Designing a minibinder against a bacterial RCK C-terminal domain-containing protein

A tryptophan, the only one in the target sequence, stands out among the residues of this site. The target is a bacterial RCK C-terminal domain-containing protein, and the site is made of strands and loops that carry many nonpolar side chains and some charged ones.

Target sequence: MDVRMANLPGIGKKMSITTAQGSMIVLVIHHTGKRELYFFQDADDDEADFAIDLTADETRELGAQLLGAVFQPVSSDQMKIFKSQIVTEWIELKKDSPVAGKTIKELEIRKRTGVSIVGIFRKGEVIASPEATEQLLVGDTIMAIGKSDQINEFERLCSGEAV

The binder has 63 residues and meets the target with two helices. Its starting sequence is: MSIIERRIIQLELLIAQYQELIAERENASPPDDEEAQAIIARYREIIVWLKESLFIYKREARQ

The two are predicted to dock like this:
Amino acid sequence: MDVRMANLPGIGKKMSITTAQGSMIVLVIHHTGKRELYFFQDADDDEADFAIDLTADETRELGAQLLGAVFQPVSSDQMKIFKSQIVTEWIELKKDSPVAGKTIKELEIRKRTGVSIVGIFRKGEVIASPEATEQLLVGDTIMAIGKSDQINEFERLCSGEAV
Amino acid sequence: MSIIERRIIQLELLIAQYQELIAERENASPPDDEEAQAIIARYREIIVWLKESLFIYKREARQ
Repeated sequence: MDVRMANLPGIGKKMSITTAQGSMIVLVIHHTGKRELYFFQDADDDEADFAIDLTADETRELGAQLLGAVFQPVSSDQMKIFKSQIVTEWIELKKDSPVAGKTIKELEIRKRTGVSIVGIFRKGEVIASPEATEQLLVGDTIMAIGKSDQINEFERLCSGEAV
Repeated sequence: MSIIERRIIQLELLIAQYQELIAERENASPPDDEEAQAIIARYREIIVWLKESLFIYKREARQ
């Protein structure tokens, strides 16, 4: 079982579960409270086979019934998967960001946080897989991938908040 | 332009750049170069993740 999470600016949050049988379920939690479930028979497909929309109340009831149907203790393997979830986040660099004007290498981002920078979005241009010599600039939107605590650490680094 | 439309454009451009990076490495490296093939495989995995998000954004834009 492989679980991925992402914040989707303008929409809400996405959670993807790849099942042991190679299918995929995607849950989208909208800022509005709407929930969408997308079902892929093959996790490698580009589009879902079908979707079901749920209200917040219907989602809470489904979740409660699913949790109530589990009468076995949580295994150590399940805890490892939960703790190892990969998170994608979009971080916009504000004008007072302490990382602005510095390179990825100078900031030692991988060493300090563990995150990988997938891309930088800058004034209508995109920099995929940026080199360590690439500077981070005010107004950049940085797409980063890492574990939840690594992403949190990177966000703190970009905002200047002390840990 | 809405945040949804902006993210669609950003994701499409990013996917296109990763596809170009793959093509460049395939042209520059023999098929038995294990390090180049590992990088290509990582780029393909990133493209899969980007396409998942793009699907959701495109569906939202049609609503």

All structures and outcomes here are computed, so statements about binding describe the predicted quality of an interface that no experiment has tested. Each round makes one or more substitutions in the parent sequence, the best design up to that point, and is judged against it.

Round 1 makes E52D in helix 2, where the glutamate forms salt bridges with target R4 and K14 and rests against M24. Predicted affinity is essentially unchanged, and the parent sequence stays. The aspartate keeps these contacts and hydrogen-bonds to target S16, which suggests that a shorter acid serves this basic patch equally well.

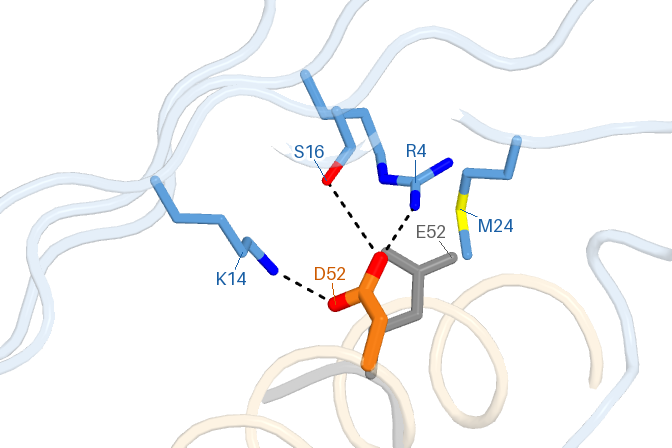
E52D beside target R4, K14, S16 and M24, with the old side chain in gray, the new one in orange and the target's residues in blue. Here and below, any dashes link polar atoms that lie close in one sampled model; the text counts only contacts that most of the models share.

Round 2 combines L14F and V48K. Binder L14, in helix 1, lies against target F121, V126 and A128, while V48 in helix 2 has no consistent partner. The pair is predicted to destabilize the complex severely and is dropped. No reliable binding arrangement emerges. The phenyl ring may crowd the leucine's niche, but its effect cannot be separated from that of the lysine.

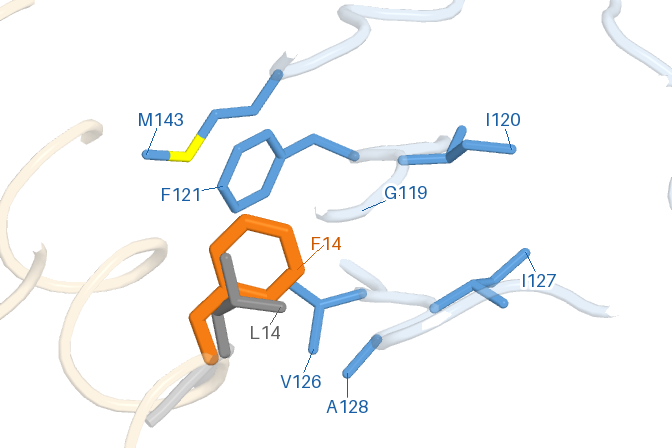
L14F among target residues including F121, V126, A128 and M143.

Round 3 tries Y18G in helix 1. The tyrosine touches target V118, A128 and S129 and hydrogen-bonds to the backbone of V118 and S129. The substitution is expected to reduce affinity and is not kept. The variant cannot be placed with confidence, probably because glycine offers neither ring nor hydroxyl and also loosens helices.

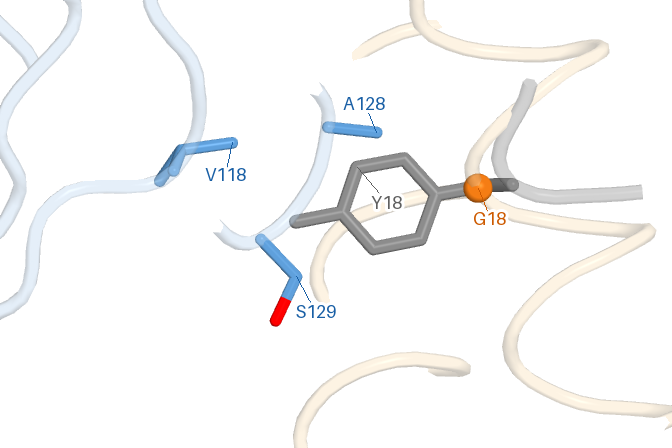
Y18G with target V118, A128 and S129.

Round 4 makes R59H near the end of helix 2, where the arginine leans on target Y38 and hydrogen-bonds to it. The complex is predicted to be about as stable as before, so the arginine remains. Histidine reproduces both interactions, implying that they do not need arginine's long, charged side chain.

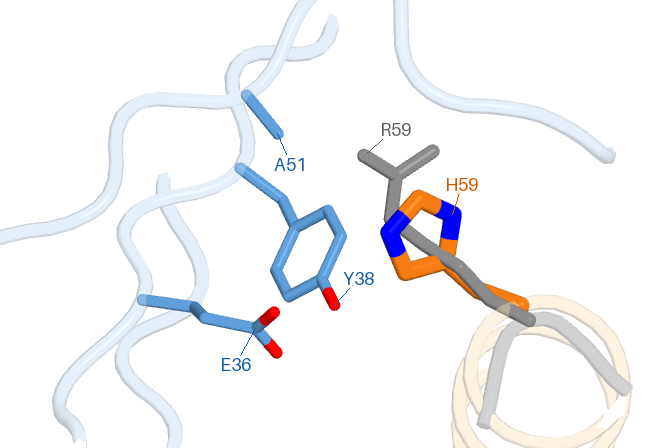
R59H with target E36, Y38 and A51.

In round 5, Y43Q replaces a helix 2 tyrosine that sits against target S129. Expected affinity holds level, and the parent sequence is retained. The glutamine only grazes S129, while binder L21 gains contact with target A128. The aromatic ring seems dispensable, at least when a polar side chain takes its place.

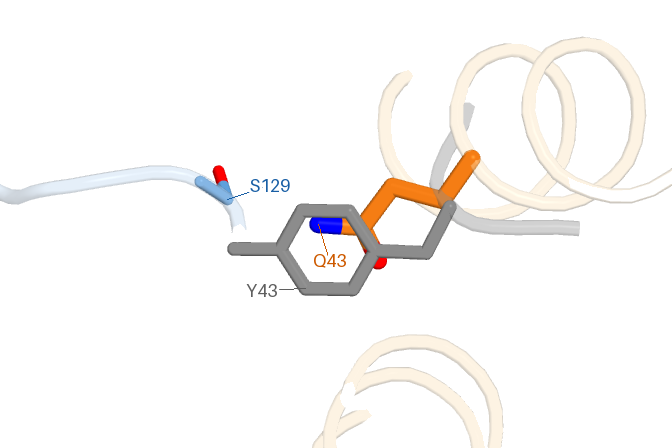
Y43Q next to target S129.

Round 6 introduces L50R in helix 2, where the leucine meets target M143. This is expected to reduce affinity sharply, and the leucine stays. The binder has no dependable modelled position. A likely cause is the cost of burying a charged group against a nonpolar methionine.

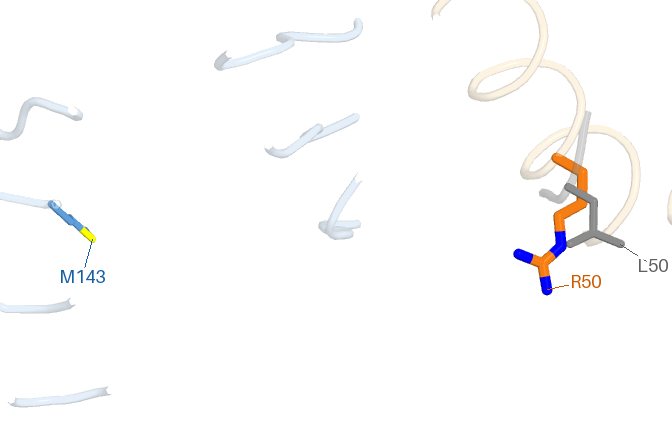
L50R next to target M143.

Round 7 tests I3Y at the start of helix 1, where the isoleucine touches the target loop at P9 and G10. It is predicted to leave stability much the same and is not adopted. Tyrosine covers the same residues, and binder I56 picks up target I11. The larger side chain appears to fit without adding much.

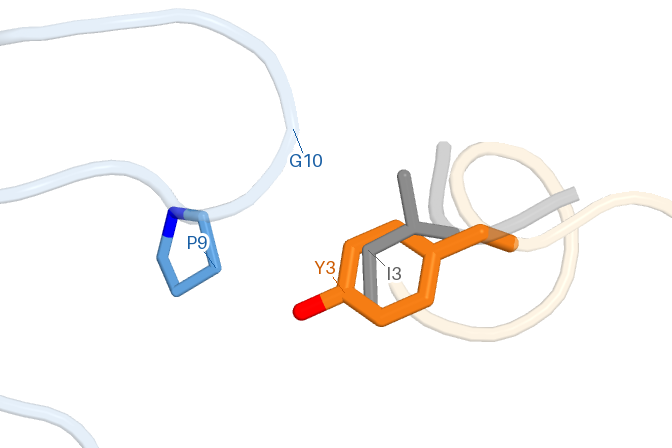
I3Y with target P9 and G10.

Round 8 pairs L11R with F55M. Binder L11 in helix 1 rests on target W90, the site's tryptophan, and F55 in helix 2 lies against target Y38, F40, E47 and A48. Together they are predicted to destabilize the complex greatly, and both are discarded. No trustworthy structure results. A charge beside the tryptophan, the loss of aromatic packing, or both could be responsible.

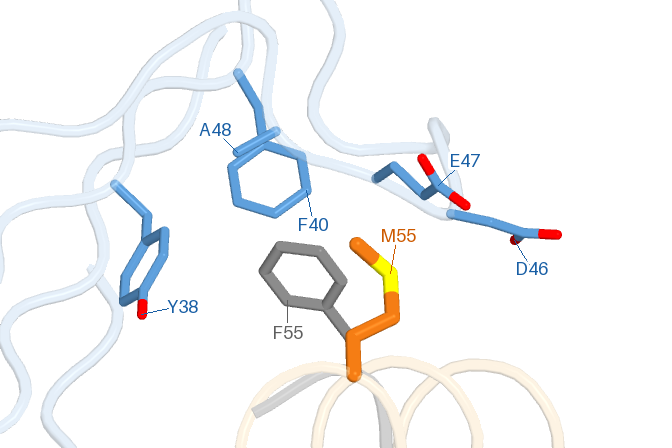
F55M, with the variant laid onto the earlier design's pose, near target Y38, F40, D46, E47 and A48.

Round 9 makes I3V, trimming the isoleucine that contacts target P9 and G10. No appreciable change in affinity is expected, and the parent sequence stands. Valine only brushes P9, so close packing at this position seems to contribute little.

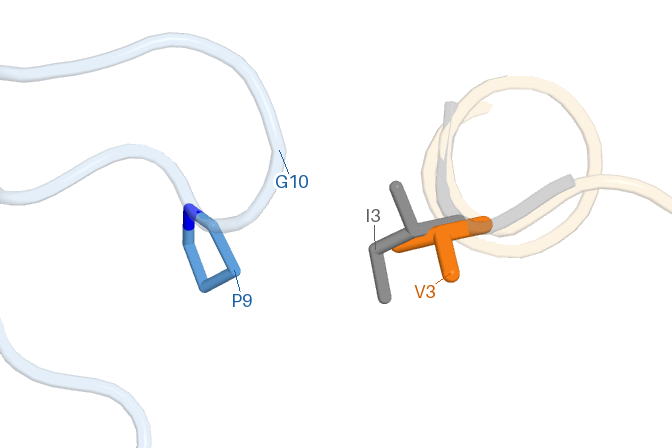
I3V with target P9 and G10.

Round 10 combines I4A and K51Q. Binder I4 in helix 1 touches target G10 and I11, and K51 in helix 2 makes marginal contact with target D46. Predicted stability is about the same, and neither substitution is carried forward. Neither new residue holds a steady contact, but binder I56 now reaches target I11, which may offset the loss.

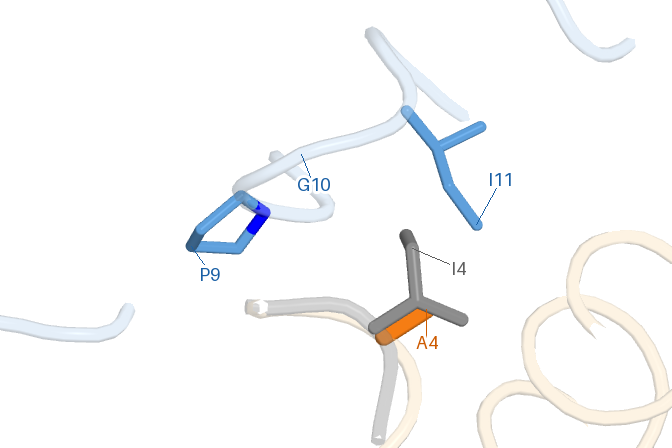
I4A with target P9, G10 and I11.

Round 11 tries L14M at the leucine lying against target F121, V126 and A128. The predicted effect on affinity is neutral, so the leucine is kept. Methionine retains those partners and adds target G119 and I127. Elsewhere, binder Q10 gains target V126 as binder Q17 loses it, and binder I3 leaves target P9. The flexible nonpolar chain seems to redistribute the packing without improving it.

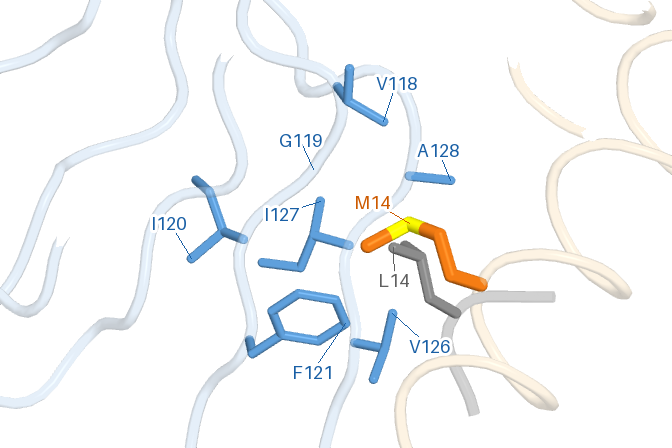
L14M among target residues including G119, F121, V126, I127 and A128.

Round 12 makes L11R alone, at the leucine resting on target W90. It is predicted to destabilize the complex strongly and is rejected. The binder again cannot be placed reliably, probably because a long, charged side chain disrupts nonpolar packing on the indole ring. L11R is therefore enough to account for round 8, and the effect of F55M remains unknown.

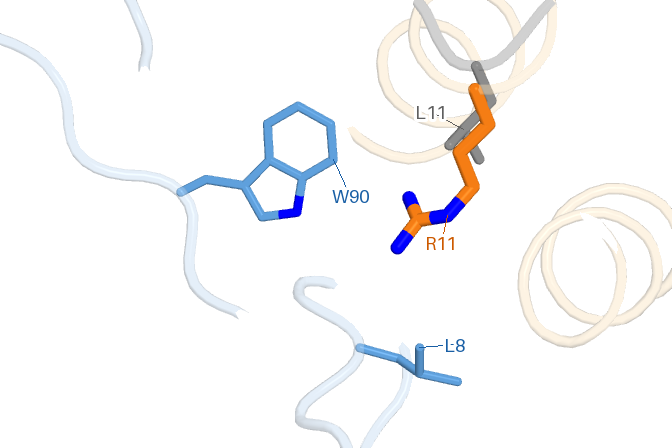
L11R with target L8 and W90.

Round 13 introduces I3E at the isoleucine beside target P9 and G10. The substitution is expected to enhance affinity, and it enters the parent sequence. Glutamate touches only P9, while binder L14 gains target M143. These contacts do not clearly explain the gain. Since tyrosine and valine made no difference, charge may matter more than size, perhaps because an acid suits the amino end of a helix.

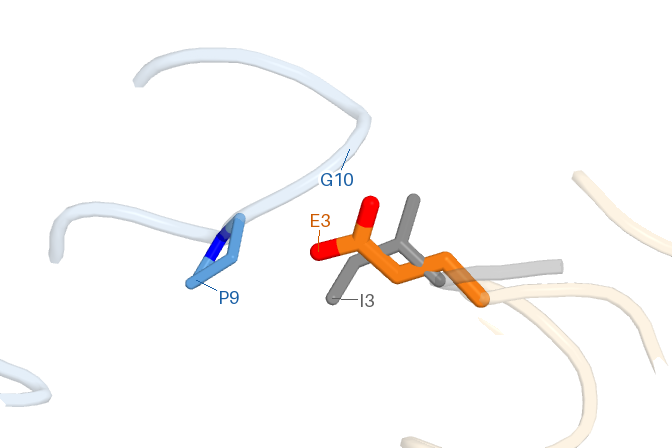
I3E with target P9 and G10.

Round 14 makes W49M and R59Q, both in helix 2. The binder's tryptophan contacts target R4 and I145, and the arginine touches and hydrogen-bonds to target Y38. The pair is predicted to stabilize the complex, and both join I3E in the parent sequence. Methionine settles against target T88, V118 and I145, while glutamine stays on Y38 without the hydrogen bond. A close approach between the like charges of binder E45 and target D2 also disappears. Better nonpolar fit and less repulsion are plausible reasons, but neither substitution can be credited alone.

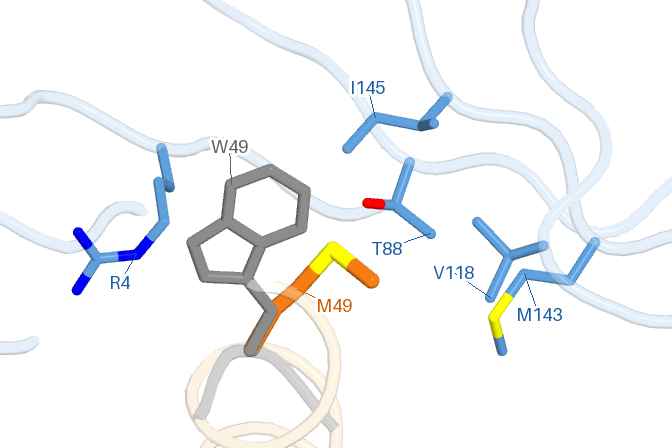
W49M with target R4, T88, V118, M143 and I145.

Round 15 pairs L11I with Q17M in helix 1. The leucine sits on target W90, and the glutamine lies along target V126 and A128, hydrogen-bonding to their backbone. The combination is expected to reduce affinity greatly and is set aside. Both new residues keep their packing partners, but those hydrogen bonds vanish. Binder L14 also loses target M143, and binder K51 loses a salt bridge to target D46. Isoleucine's branching or methionine's fit may shift the helix, though this round cannot tell which.

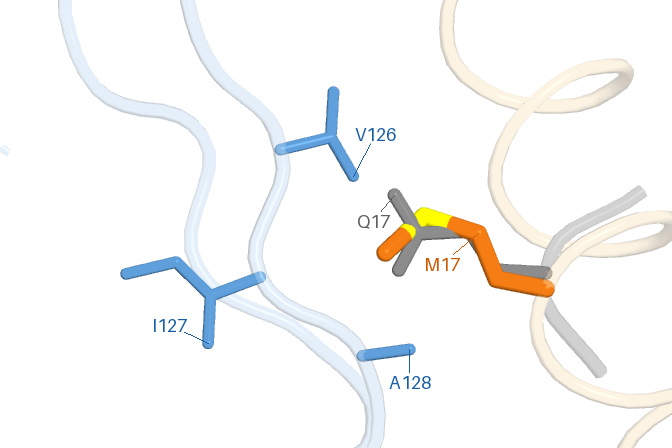
Q17M with target V126, I127 and A128.

Round 16 makes Q17A, at the same glutamine that bonds to the backbone of target V126 and A128. This is predicted to stabilize the complex and becomes part of the parent sequence. Alanine scarcely reaches either residue, but binder Q10 now meets target W90 and binder L21 meets target A128. A small, helix-favoring residue may let its neighbors seat better. The loss of the glutamine's hydrogen bonds is thus unlikely, by itself, to explain round 15.

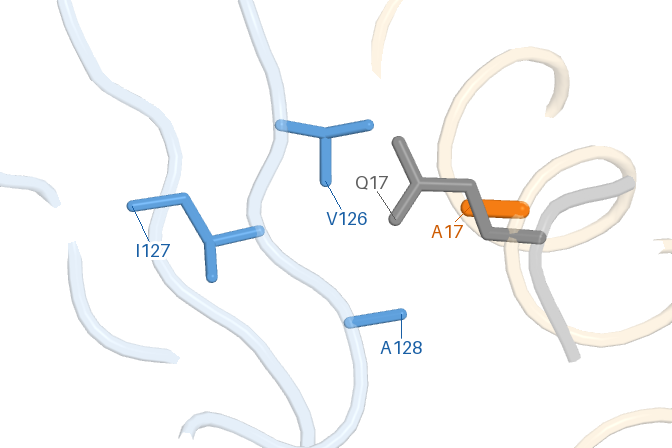
Q17A with target V126, I127 and A128.

Round 17 tests Y43L at the helix 2 tyrosine against target S129. It is expected to reduce affinity by a wide margin, so the tyrosine stays. Leucine makes no lasting target contact, and binder Y18 loses its hydrogen bond to the S129 backbone. Glutamine was tolerated here, although in an earlier parent sequence, so this position may need a polar group or a longer reach to support Y18.

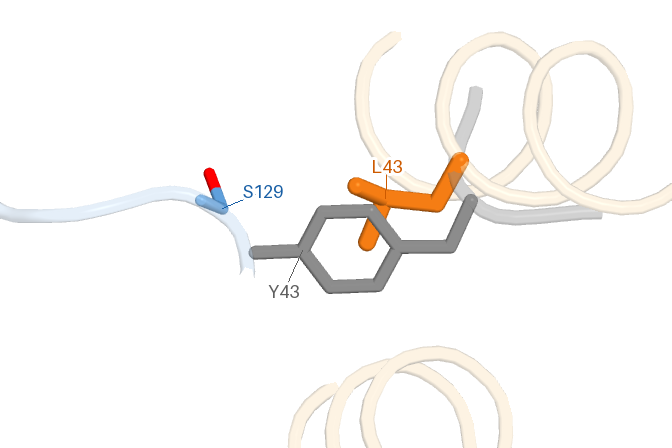
Y43L next to target S129.

Round 18 makes R7G in helix 1, where the arginine lies against target P9 and W90. The substitution is predicted to destabilize the complex severely and is not kept. Modelling gives no convincing bound arrangement. Glycine probably both removes the packing against these rings and weakens the helix.

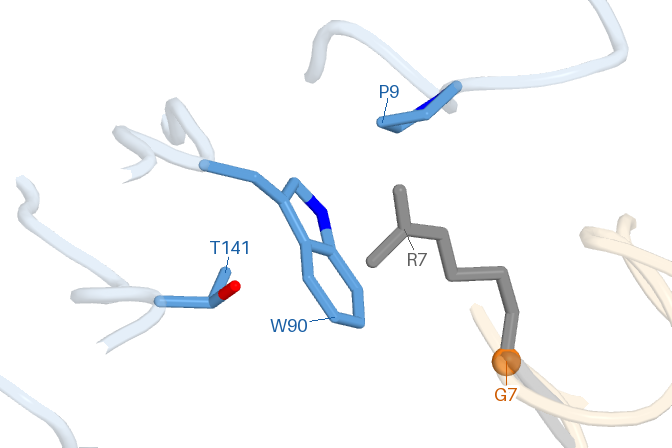
R7G, with the variant laid onto the earlier design's pose, near target P9, W90 and T141.

The best design overall comes from round 16 and carries I3E, Q17A, W49M and R59Q. Its interface is modelled with confidence, and its complex is predicted to be far more stable than that of the starting design.

Final sequence: MSEIERRIIQLELLIAAYQELIAERENASPPDDEEAQAIIARYREIIVMLKESLFIYKQEARQ

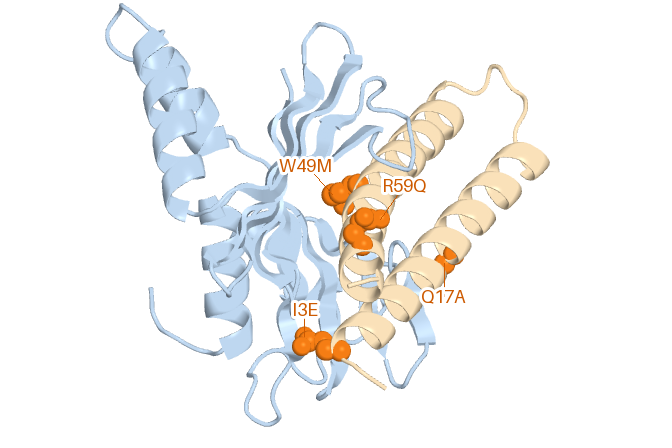
The whole final complex, with the target in pale blue, the binder in pale orange and the side chains that differ from the start as orange spheres.

Against this target, the predictions favor a nonpolar core, with binder L11 on target W90, binder L50 on target M143, and leucine or methionine at binder position 14 against target F121, V126 and A128. Around that core they favor binder R7 along target P9 and W90, binder Y18 bonded to the target backbone at V118 and S129, and tyrosine or glutamine at binder position 43. Either acid at binder position 52 suits target R4 and K14. Binder F55, I56 and Y57 cover the target surface around L8, I11 and Y38, although no round isolates their contribution.

Predicted gains come from glutamate at binder position 3, alanine at 17, and methionine at 49 together with glutamine at 59. The predictions disfavor arginine at 11 or 50, glycine at 7 or 18, and leucine at 43, as well as the pairs L14F with V48K and L11I with Q17M. Overall, they favor keeping charge out of the core and the helices well packed on the target, even at the price of some side-chain hydrogen bonds.